The target is the tRNA threonylcarbamoyladenosine biosynthesis protein TsaE from Candidatus Gottesmanbacteria, possibly a single domain of it: MKYITWSARETSNLGRELAARLKGGEVVCLYGNLGSGKTTFISGVVNYFRPKTRVLSPTFIIVRHYRFDKAPVKNLFHADLYRLDNKSSIKSLGLVEYWSDPHSVFLMEWADKMAGQLPEKRIDISFRITGRDRREIIYGKTDK

The starting binder is a nanobody, numbered sequentially along its chain: EVQLVESGGGLVQAGGSLRLSCVASGITISGNSMAWYRQPPGNERDWVATIRLGETDYADSVKGRFTVSRDNAKNTLYLQMNSLEPEDTATYYCWDISYLIWGQGTLVTVSS

Predicted starting complex, target first:
Amino acid sequence: MKYITWSARETSNLGRELAARLKGGEVVCLYGNLGSGKTTFISGVVNYFRPKTRVLSPTFIIVRHYRFDKAPVKNLFHADLYRLDNKSSIKSLGLVEYWSDPHSVFLMEWADKMAGQLPEKRIDISFRITGRDRREIIYGKTDK
Amino acid sequence: EVQLVESGGGLVQAGGSLRLSCVASGITISGNSMAWYRQPPGNERDWVATIRLGETDYADSVKGRFTVSRDNAKNTLYLQMNSLEPEDTATYYCWDISYLIWGQGTLVTVSS
Repeated sequence: MKYITWSARETSNLGRELAARLKGGEVVCLYGNLGSGKTTFISGVVNYFRPKTRVLSPTFIIVRHYRFDKAPVKNLFHADLYRLDNKSSIKSLGLVEYWSDPHSVFLMEWADKMAGQLPEKRIDISFRITGRDRREIIYGKTDK
Repeated sequence: EVQLVESGGGLVQAGGSLRLSCVASGITISGNSMAWYRQPPGNERDWVATIRLGETDYADSVKGRFTVSRDNAKNTLYLQMNSLEPEDTATYYCWDISYLIWGQGTLVTVSS
């Protein structure tokens, strides 16, 4: 499925649309270049559960945790893998623990850094810049 | 309570024209970013056209043949489809990204 957006607000609204369908236990892998809308989309997901929340990419701390007081999604983990090198692994970083909880959702920016180590059951979302404010947001694996 | 309802689909010969309508109820569409998508048989939904305040945008495959417009007084989005081709055969859906609502779709069949 491909969506076209023309503003940060529209990209954030697609994040809200995903959030409304989350049941807990999902791993969401986000792909795309810097400035393509990944963090804006994640802001929409977070603000669906907790309005008026400022969301920044956790590039330096790798993982940021959001707690919610309502089921079925009680926790959201936002990871940014941009700074990871080729010797890093999901197991050695302890990332598997974040997605083993059925009440948690794990959102991963720069997921291609861990290609081959990602769980088979996941949601893949690709972000492409196609104009100044225009973005293409594509659900599903793009490499076949 | 909030609905988008498409109409105007049907069977048409190649080279023909159709106008699709999408009537909104329970919301006001003026100023919203509104879009048409289509789903060919056995395929995923593809973007067709978008209208937003002051601008329109089209998929390359429909540029010059299709025109998106809206009538704010009737709370209705339109898709004028000219020079139809068999590859335009699909179910056409109306989308409001501001309210995150799809219509139910209207079938267009283009015969050669």

All structures and outcomes here are computed by a structure prediction model, and none has been tested experimentally.

## Variant 1

In the binder's CDR3, I97 packs against the target's E10 and L14 and makes a backbone hydrogen bond to N13, which S98 only grazes. What do I97L and S98R do?

They bring a predicted loss, and the starting design remains the parent. The model cannot place this variant reliably, so no contacts explain the result.

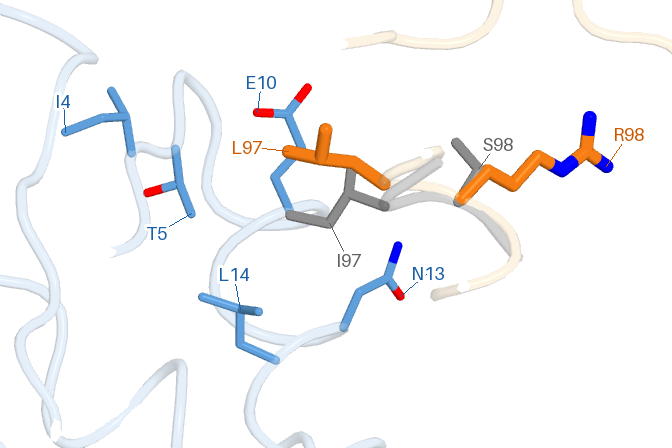
I97L and S98R near the target's E10, N13 and L14, with old side chains gray, new ones orange and target residues blue. Throughout, dashed lines are the polar contacts of just the one model drawn; a bond that most other predictions lack is treated as absent in the text.

## Variant 2

The binder's R52, in CDR2, rests against the target's W6, and S98 skims N13. How does R52H with S98R fare?

It is more likely to bind, by the model, and becomes the parent. H52 still packs on W6, while R98 lies against the target's R9, despite their like charges, and its backbone hydrogen-bonds to N13. The binder's W47, T50 and D57 each lose a contact with W6. Histidine's ring may suit that tryptophan, but neither edit can be credited alone.

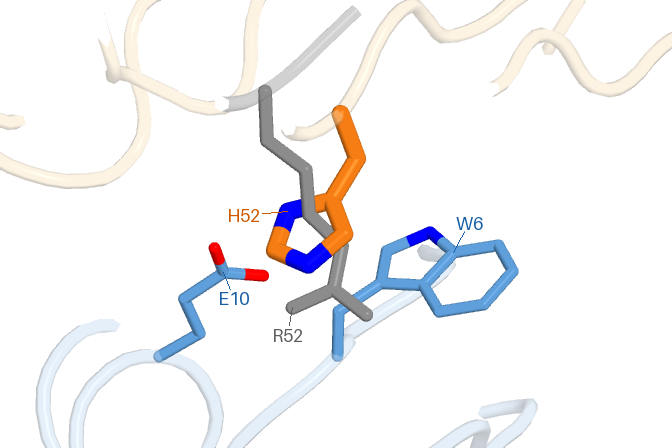
R52H beside the target's W6 and E10.

## Variant 3

The binder's I97 touches the target's E10 and N13, and L100, also in CDR3, lies across N13, R16 and E17. What follows from I97V and L100T?

A large predicted loss follows, with no dependable pose. Both side chains shrink and threonine adds polarity, which may leave the target's helix poorly covered.

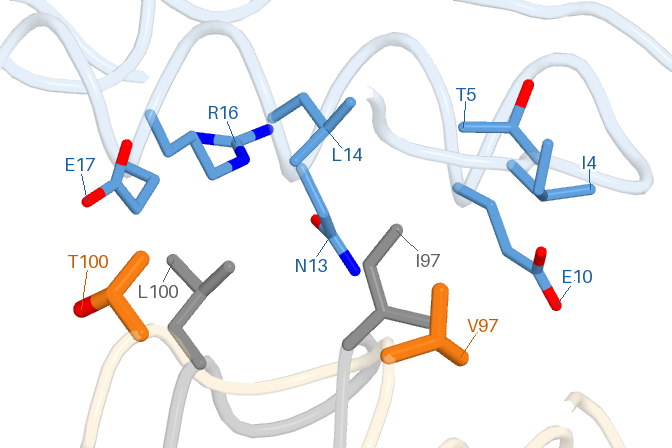
I97V and L100T laid onto the parent's pose, near the target's E10, N13, R16 and E17.

## Variant 4

In CDR1, the binder's S33 hydrogen-bonds to the target's E10, while R98 meets R9 and N13. Do S33Y and R98D help or hurt?

The variant is far less likely to bind, by the model, and has no convincing placement. Tyrosine may be too bulky at 33, and aspartate lacks arginine's long packing surface.

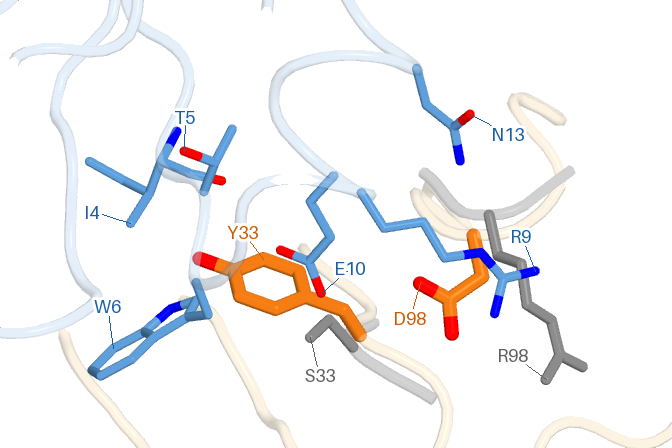
S33Y and R98D laid onto the parent's pose, near the target's W6, R9, E10 and N13.

## Variant 5

The binder's H52 contacts the target's W6, and L100 covers N13, R16 and E17. What is the effect of H52L and L100F?

The predicted loss is large, and the pose becomes uncertain. Leucine gives up a polar ring beside W6, and phenylalanine may fit the helix poorly; either could be responsible.

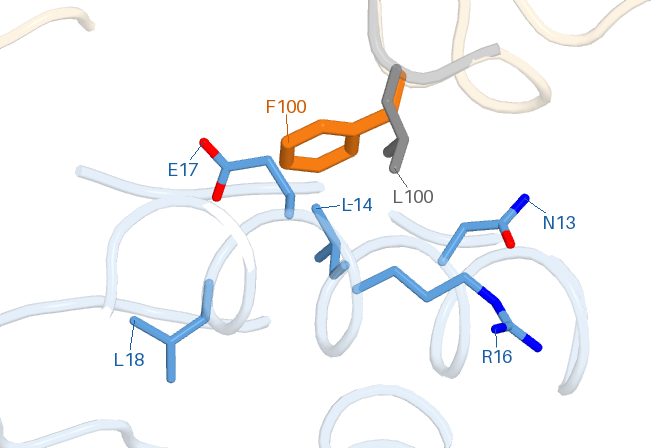
L100F laid onto the parent's pose, near the target's N13, R16 and E17.

## Variant 6

The binder's S33 bonds to the target's E10, and E55 in CDR2 just brushes W6. How do S33A and E55Y compare with the parent?

Binding is much less likely, by the model, which settles on no clear pose. Alanine cannot make serine's side-chain hydrogen bond, a plausible cause, though the new tyrosine may contribute.

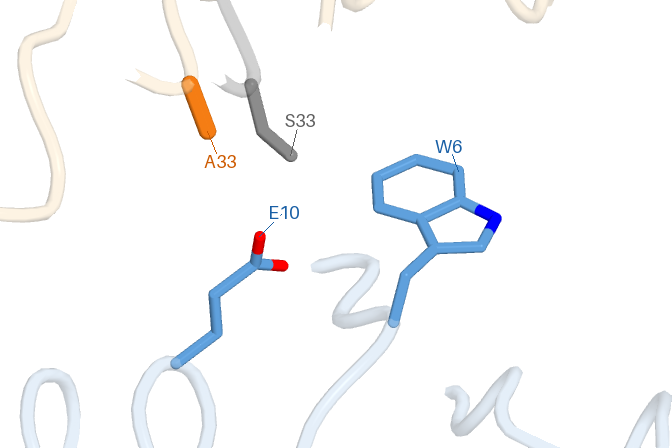
S33A beside the target's W6 and E10.

## Variant 7

The binder's I97 sits against the target's E10 and bonds to N13, while L100 spans N13, R16 and E17. What happens with I97M and L100I?

The result is a predicted loss. M97 reaches the target's T5, E10 and L14, but the backbone bond to N13 goes, and I100 no longer touches R16. The binder's E44 also loses its hydrogen bond to the backbone of the target's M1. Methionine's wider reach apparently does not compensate.

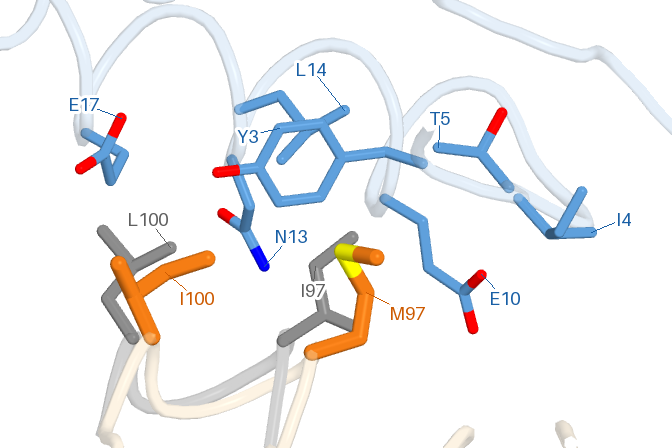
I97M and L100I near the target's T5, E10, N13, L14 and E17.

## Variant 8

The binder's T50, in CDR2, lightly touches the target's I4 and W6, and R98 lies against the positively charged R9. What do T50F and R98E change?

They make the nanobody less likely to bind, by the model. F50 packs on I4 and W6, and E98 forms a salt bridge with R9, both attractive on paper. Position 98, however, loses its packing on R9 and its backbone bond to N13, which may matter more than pairing charges on an exposed surface.

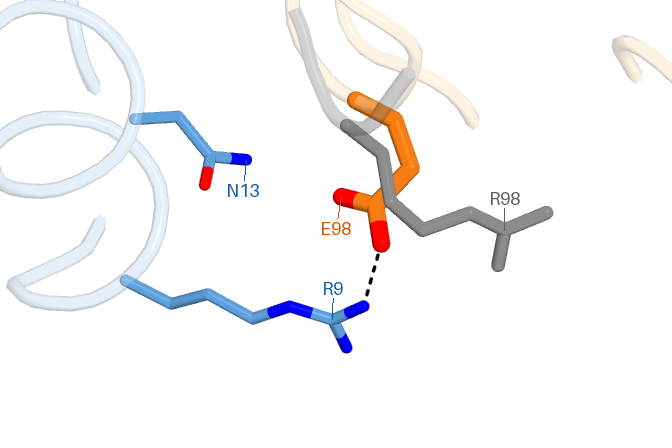
R98E beside the target's R9 and N13.

## Variant 9

The binder's R98 and L100 together contact the target's R9, N13, R16 and E17. Where do R98N and L100A leave the design?

They leave it with a large predicted loss. N98 keeps the backbone bond to N13 but misses R9, and A100 touches only N13. The binder's T50, W95 and W102 gain packing on the target's W6, E17 and Y3, respectively, yet this seems not to replace what the longer side chains supplied.

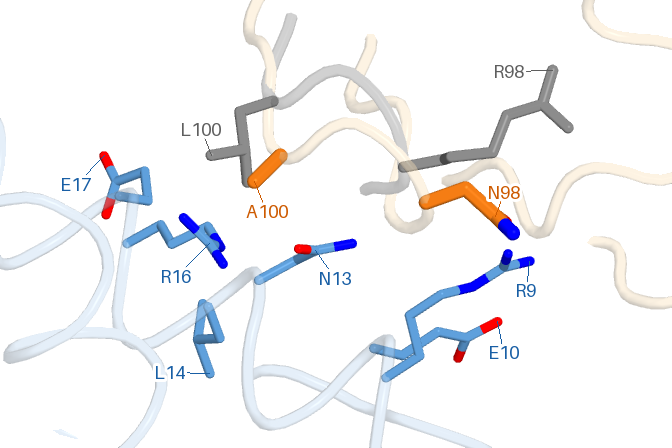
R98N and L100A near the target's R9, N13, R16 and E17.

## Variant 10

The binder's S33 bonds to the target's E10, while D57 in CDR2 packs on W6 and forms a salt bridge with R134. What comes of S33N and D57Y?

The pair gives a predicted gain, and both edits are carried forward. N33 keeps the E10 bond, adds one to the target's I4 backbone, and packs on W6 and E10. Y57 trades the salt bridge for packing on W6 and R134. The binder's T50 now packs on W6 too, though E44 loses its bond to M1. An amide that bridges strand and helix, and a ring with a broad face, could both help.

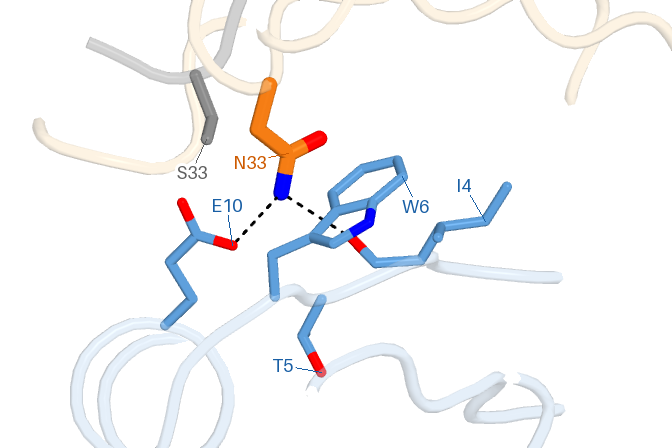
S33N among the target's I4, T5, W6 and E10.

## Variant 11

The binder's N33 links the target's I4, W6 and E10, and Y57 leans on W6 and R134. How does the model judge N33R and Y57L?

It finds binding far less likely and offers no trustworthy pose. Although arginine complements E10 in charge, it may be too long for the space asparagine fills. The share due to Y57L is unclear from this pair.

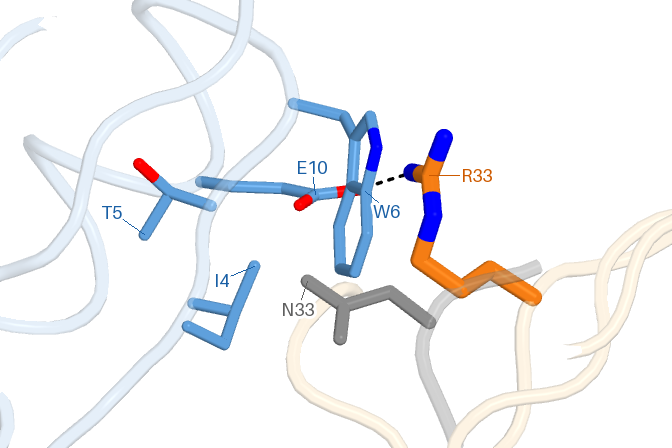
N33R near the target's I4, W6 and E10.

## Variant 12

The binder's T50 and Y57 both pack on the target's W6, and Y57 also meets R134. What do T50I and Y57R bring?

A large predicted loss results, without a reliable pose. Arginine at 57 could repel R134, and isoleucine at 50 could crowd W6.

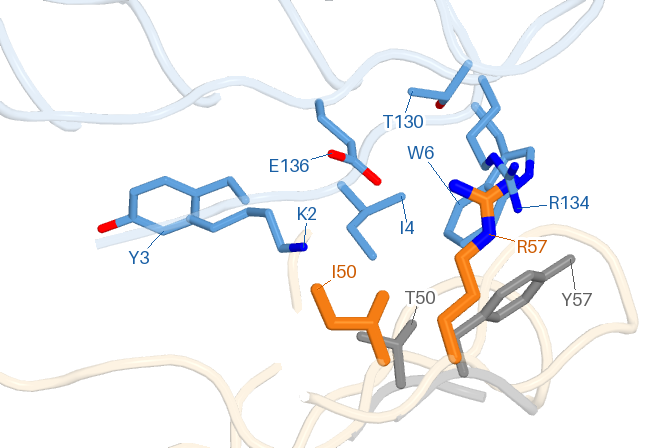
T50I and Y57R laid onto the parent's pose, near the target's I4, W6 and R134.

## Variant 13

The binder's N33 contacts the target's I4, W6 and E10, and H52 rests on W6. What if N33S and H52R restore the starting residues?

The variant is much less likely to bind, by the model. S33 keeps only the E10 bond, while R52 packs on W6 and forms a salt bridge with E10. The binder's E44 regains its bond to M1, but Y37 and W47 lose contact with the target's K2. This suggests that N33, H52 or both matter, and that Y57 and R98 are not enough.

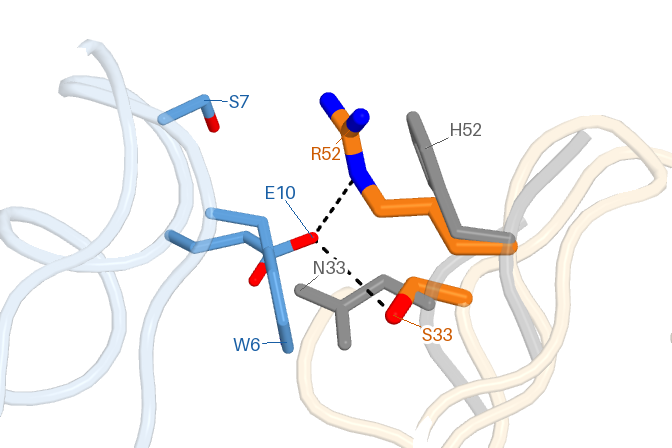
N33S and H52R near the target's W6 and E10, with the parent laid onto the variant's pose.

## Variant 14

The binder's N33 hydrogen-bonds to the target's I4 backbone and E10, and L100 packs along N13, R16 and E17. How do N33L and L100V perform?

The model predicts a large loss and cannot dock the variant with confidence. Leucine is close to asparagine in size but cannot form its hydrogen bonds, and valine shortens the reach at 100. Both may cost something.

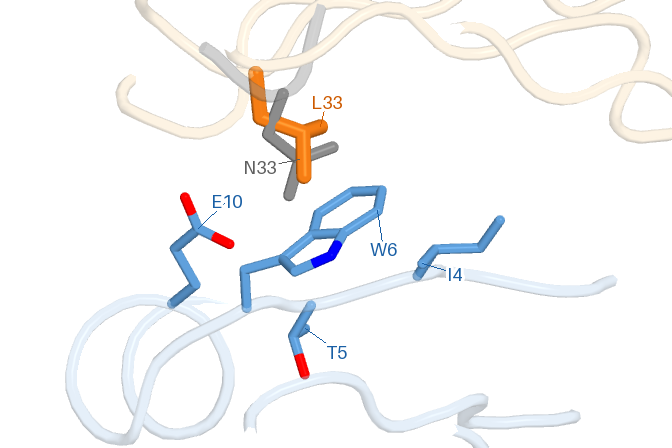
N33L laid onto the parent's pose, near the target's I4, W6 and E10.

## Variant 15

The binder's Y57 covers the target's W6 and R134, while I97 packs on E10 and L14 and bonds to N13. What is the outcome of Y57L and I97A?

Predicted binding is about the same, and the parent stays. L57 packs on I4, W6 and R134, while A97 keeps only E10. The binder's E55 gains a salt bridge with R134, and Y37 loses packing on the target's Y3. Unless the edits offset each other, 57 needs no ring and 97 needs little bulk. That points to N33R as the likelier problem in variant 11.

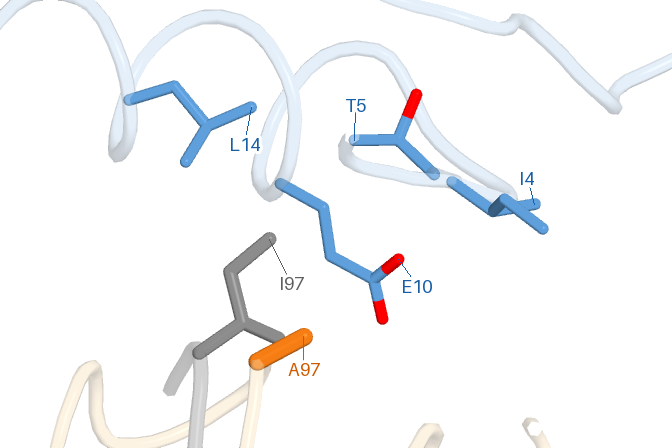
I97A near the target's I4, T5, E10 and L14.

## Variant 16

In CDR3, the binder's W95 packs on the target's Y3 and L14, and I97 contacts E10, N13 and L14. What do W95L and I97V do together?

The variant is more likely to bind, by the model, and becomes the parent. L95 keeps Y3, V97 only brushes I4 and E10, and the binder's L100 now reaches L14. Smaller side chains may let the loop settle differently against the helix, though the contacts do not clearly explain the gain. I97V appears here without L100T, which makes the threonine the stronger suspect in variant 3.

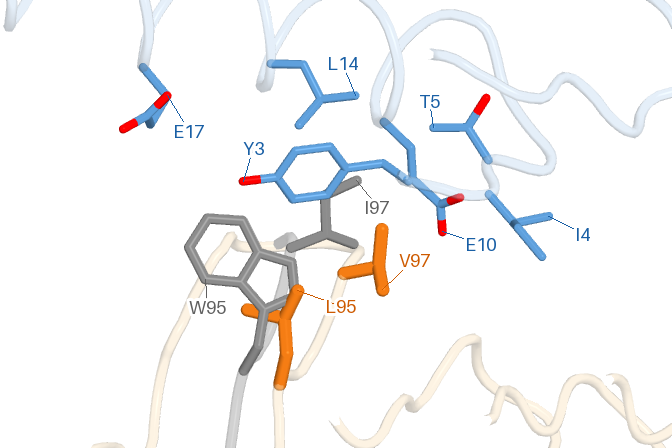
W95L and I97V near the target's Y3, I4, E10 and L14.

## Variant 17

The binder's T50 packs on the target's W6, and the backbone of R98 bonds to N13. What is the result of T50I and R98N?

It is a large predicted loss, with no credible pose. Each edit has appeared in an earlier losing pair, so neither can be singled out. Asparagine could in principle keep a backbone bond, leaving the cause uncertain.

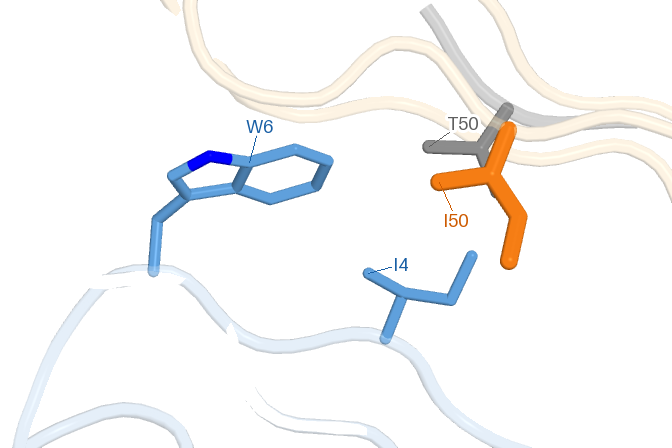
T50I laid onto the parent's pose, beside the target's I4 and W6.

## What the target wants

The best design is variant 16, carrying S33N, R52H, D57Y, W95L, I97V and S98R. It has a confidently modelled interface and is far more likely to bind, by the model, than the start: EVQLVESGGGLVQAGGSLRLSCVASGITISGNNMAWYRQPPGNERDWVATIHLGETYYADSVKGRFTVSRDNAKNTLYLQMNSLEPEDTATYYCLDVRYLIWGQGTLVTVSS

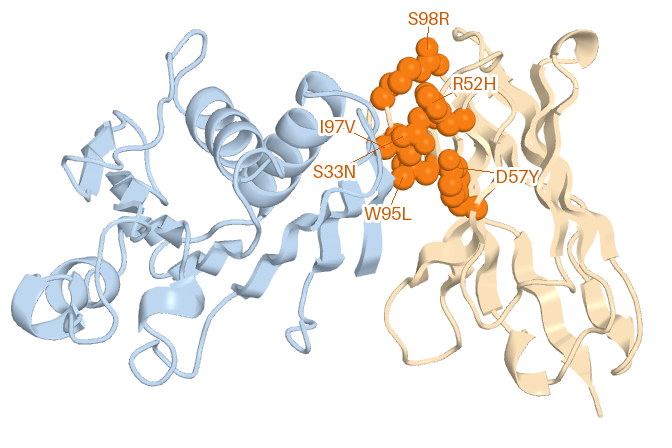
The final complex, with the target pale blue, the binder pale orange and side chains that differ from the start as orange spheres.

The predictions favor a binder that covers the target's first strand, W6 and the neighboring helix. The binder's framework residues Y37, R45, W47 and W102, never edited, cover the target's M1 to I4. Binder position 33 appears to need a compact polar side chain, with asparagine bonding to both the I4 backbone and E10. Around the target's W6, the favored binder residues are a small threonine at 50, histidine at 52, and an uncharged packing residue at 57, tyrosine or possibly leucine, which also meets R134.

In CDR3, the predictions favor leucine at 95 against the target's Y3, paired with valine at 97, then arginine at 98, bonded through its backbone to N13, and leucine at 100 across N13, L14 and E17.

Because edits came in pairs, individual preferences remain inferences. The predictions argue against bulky or nonpolar residues at 33, larger ones at 50, arginine at 57, and replacing H52, R98 or L100. A new salt bridge alone is also a poor guide, since those at 52 and 98 both came with predicted losses.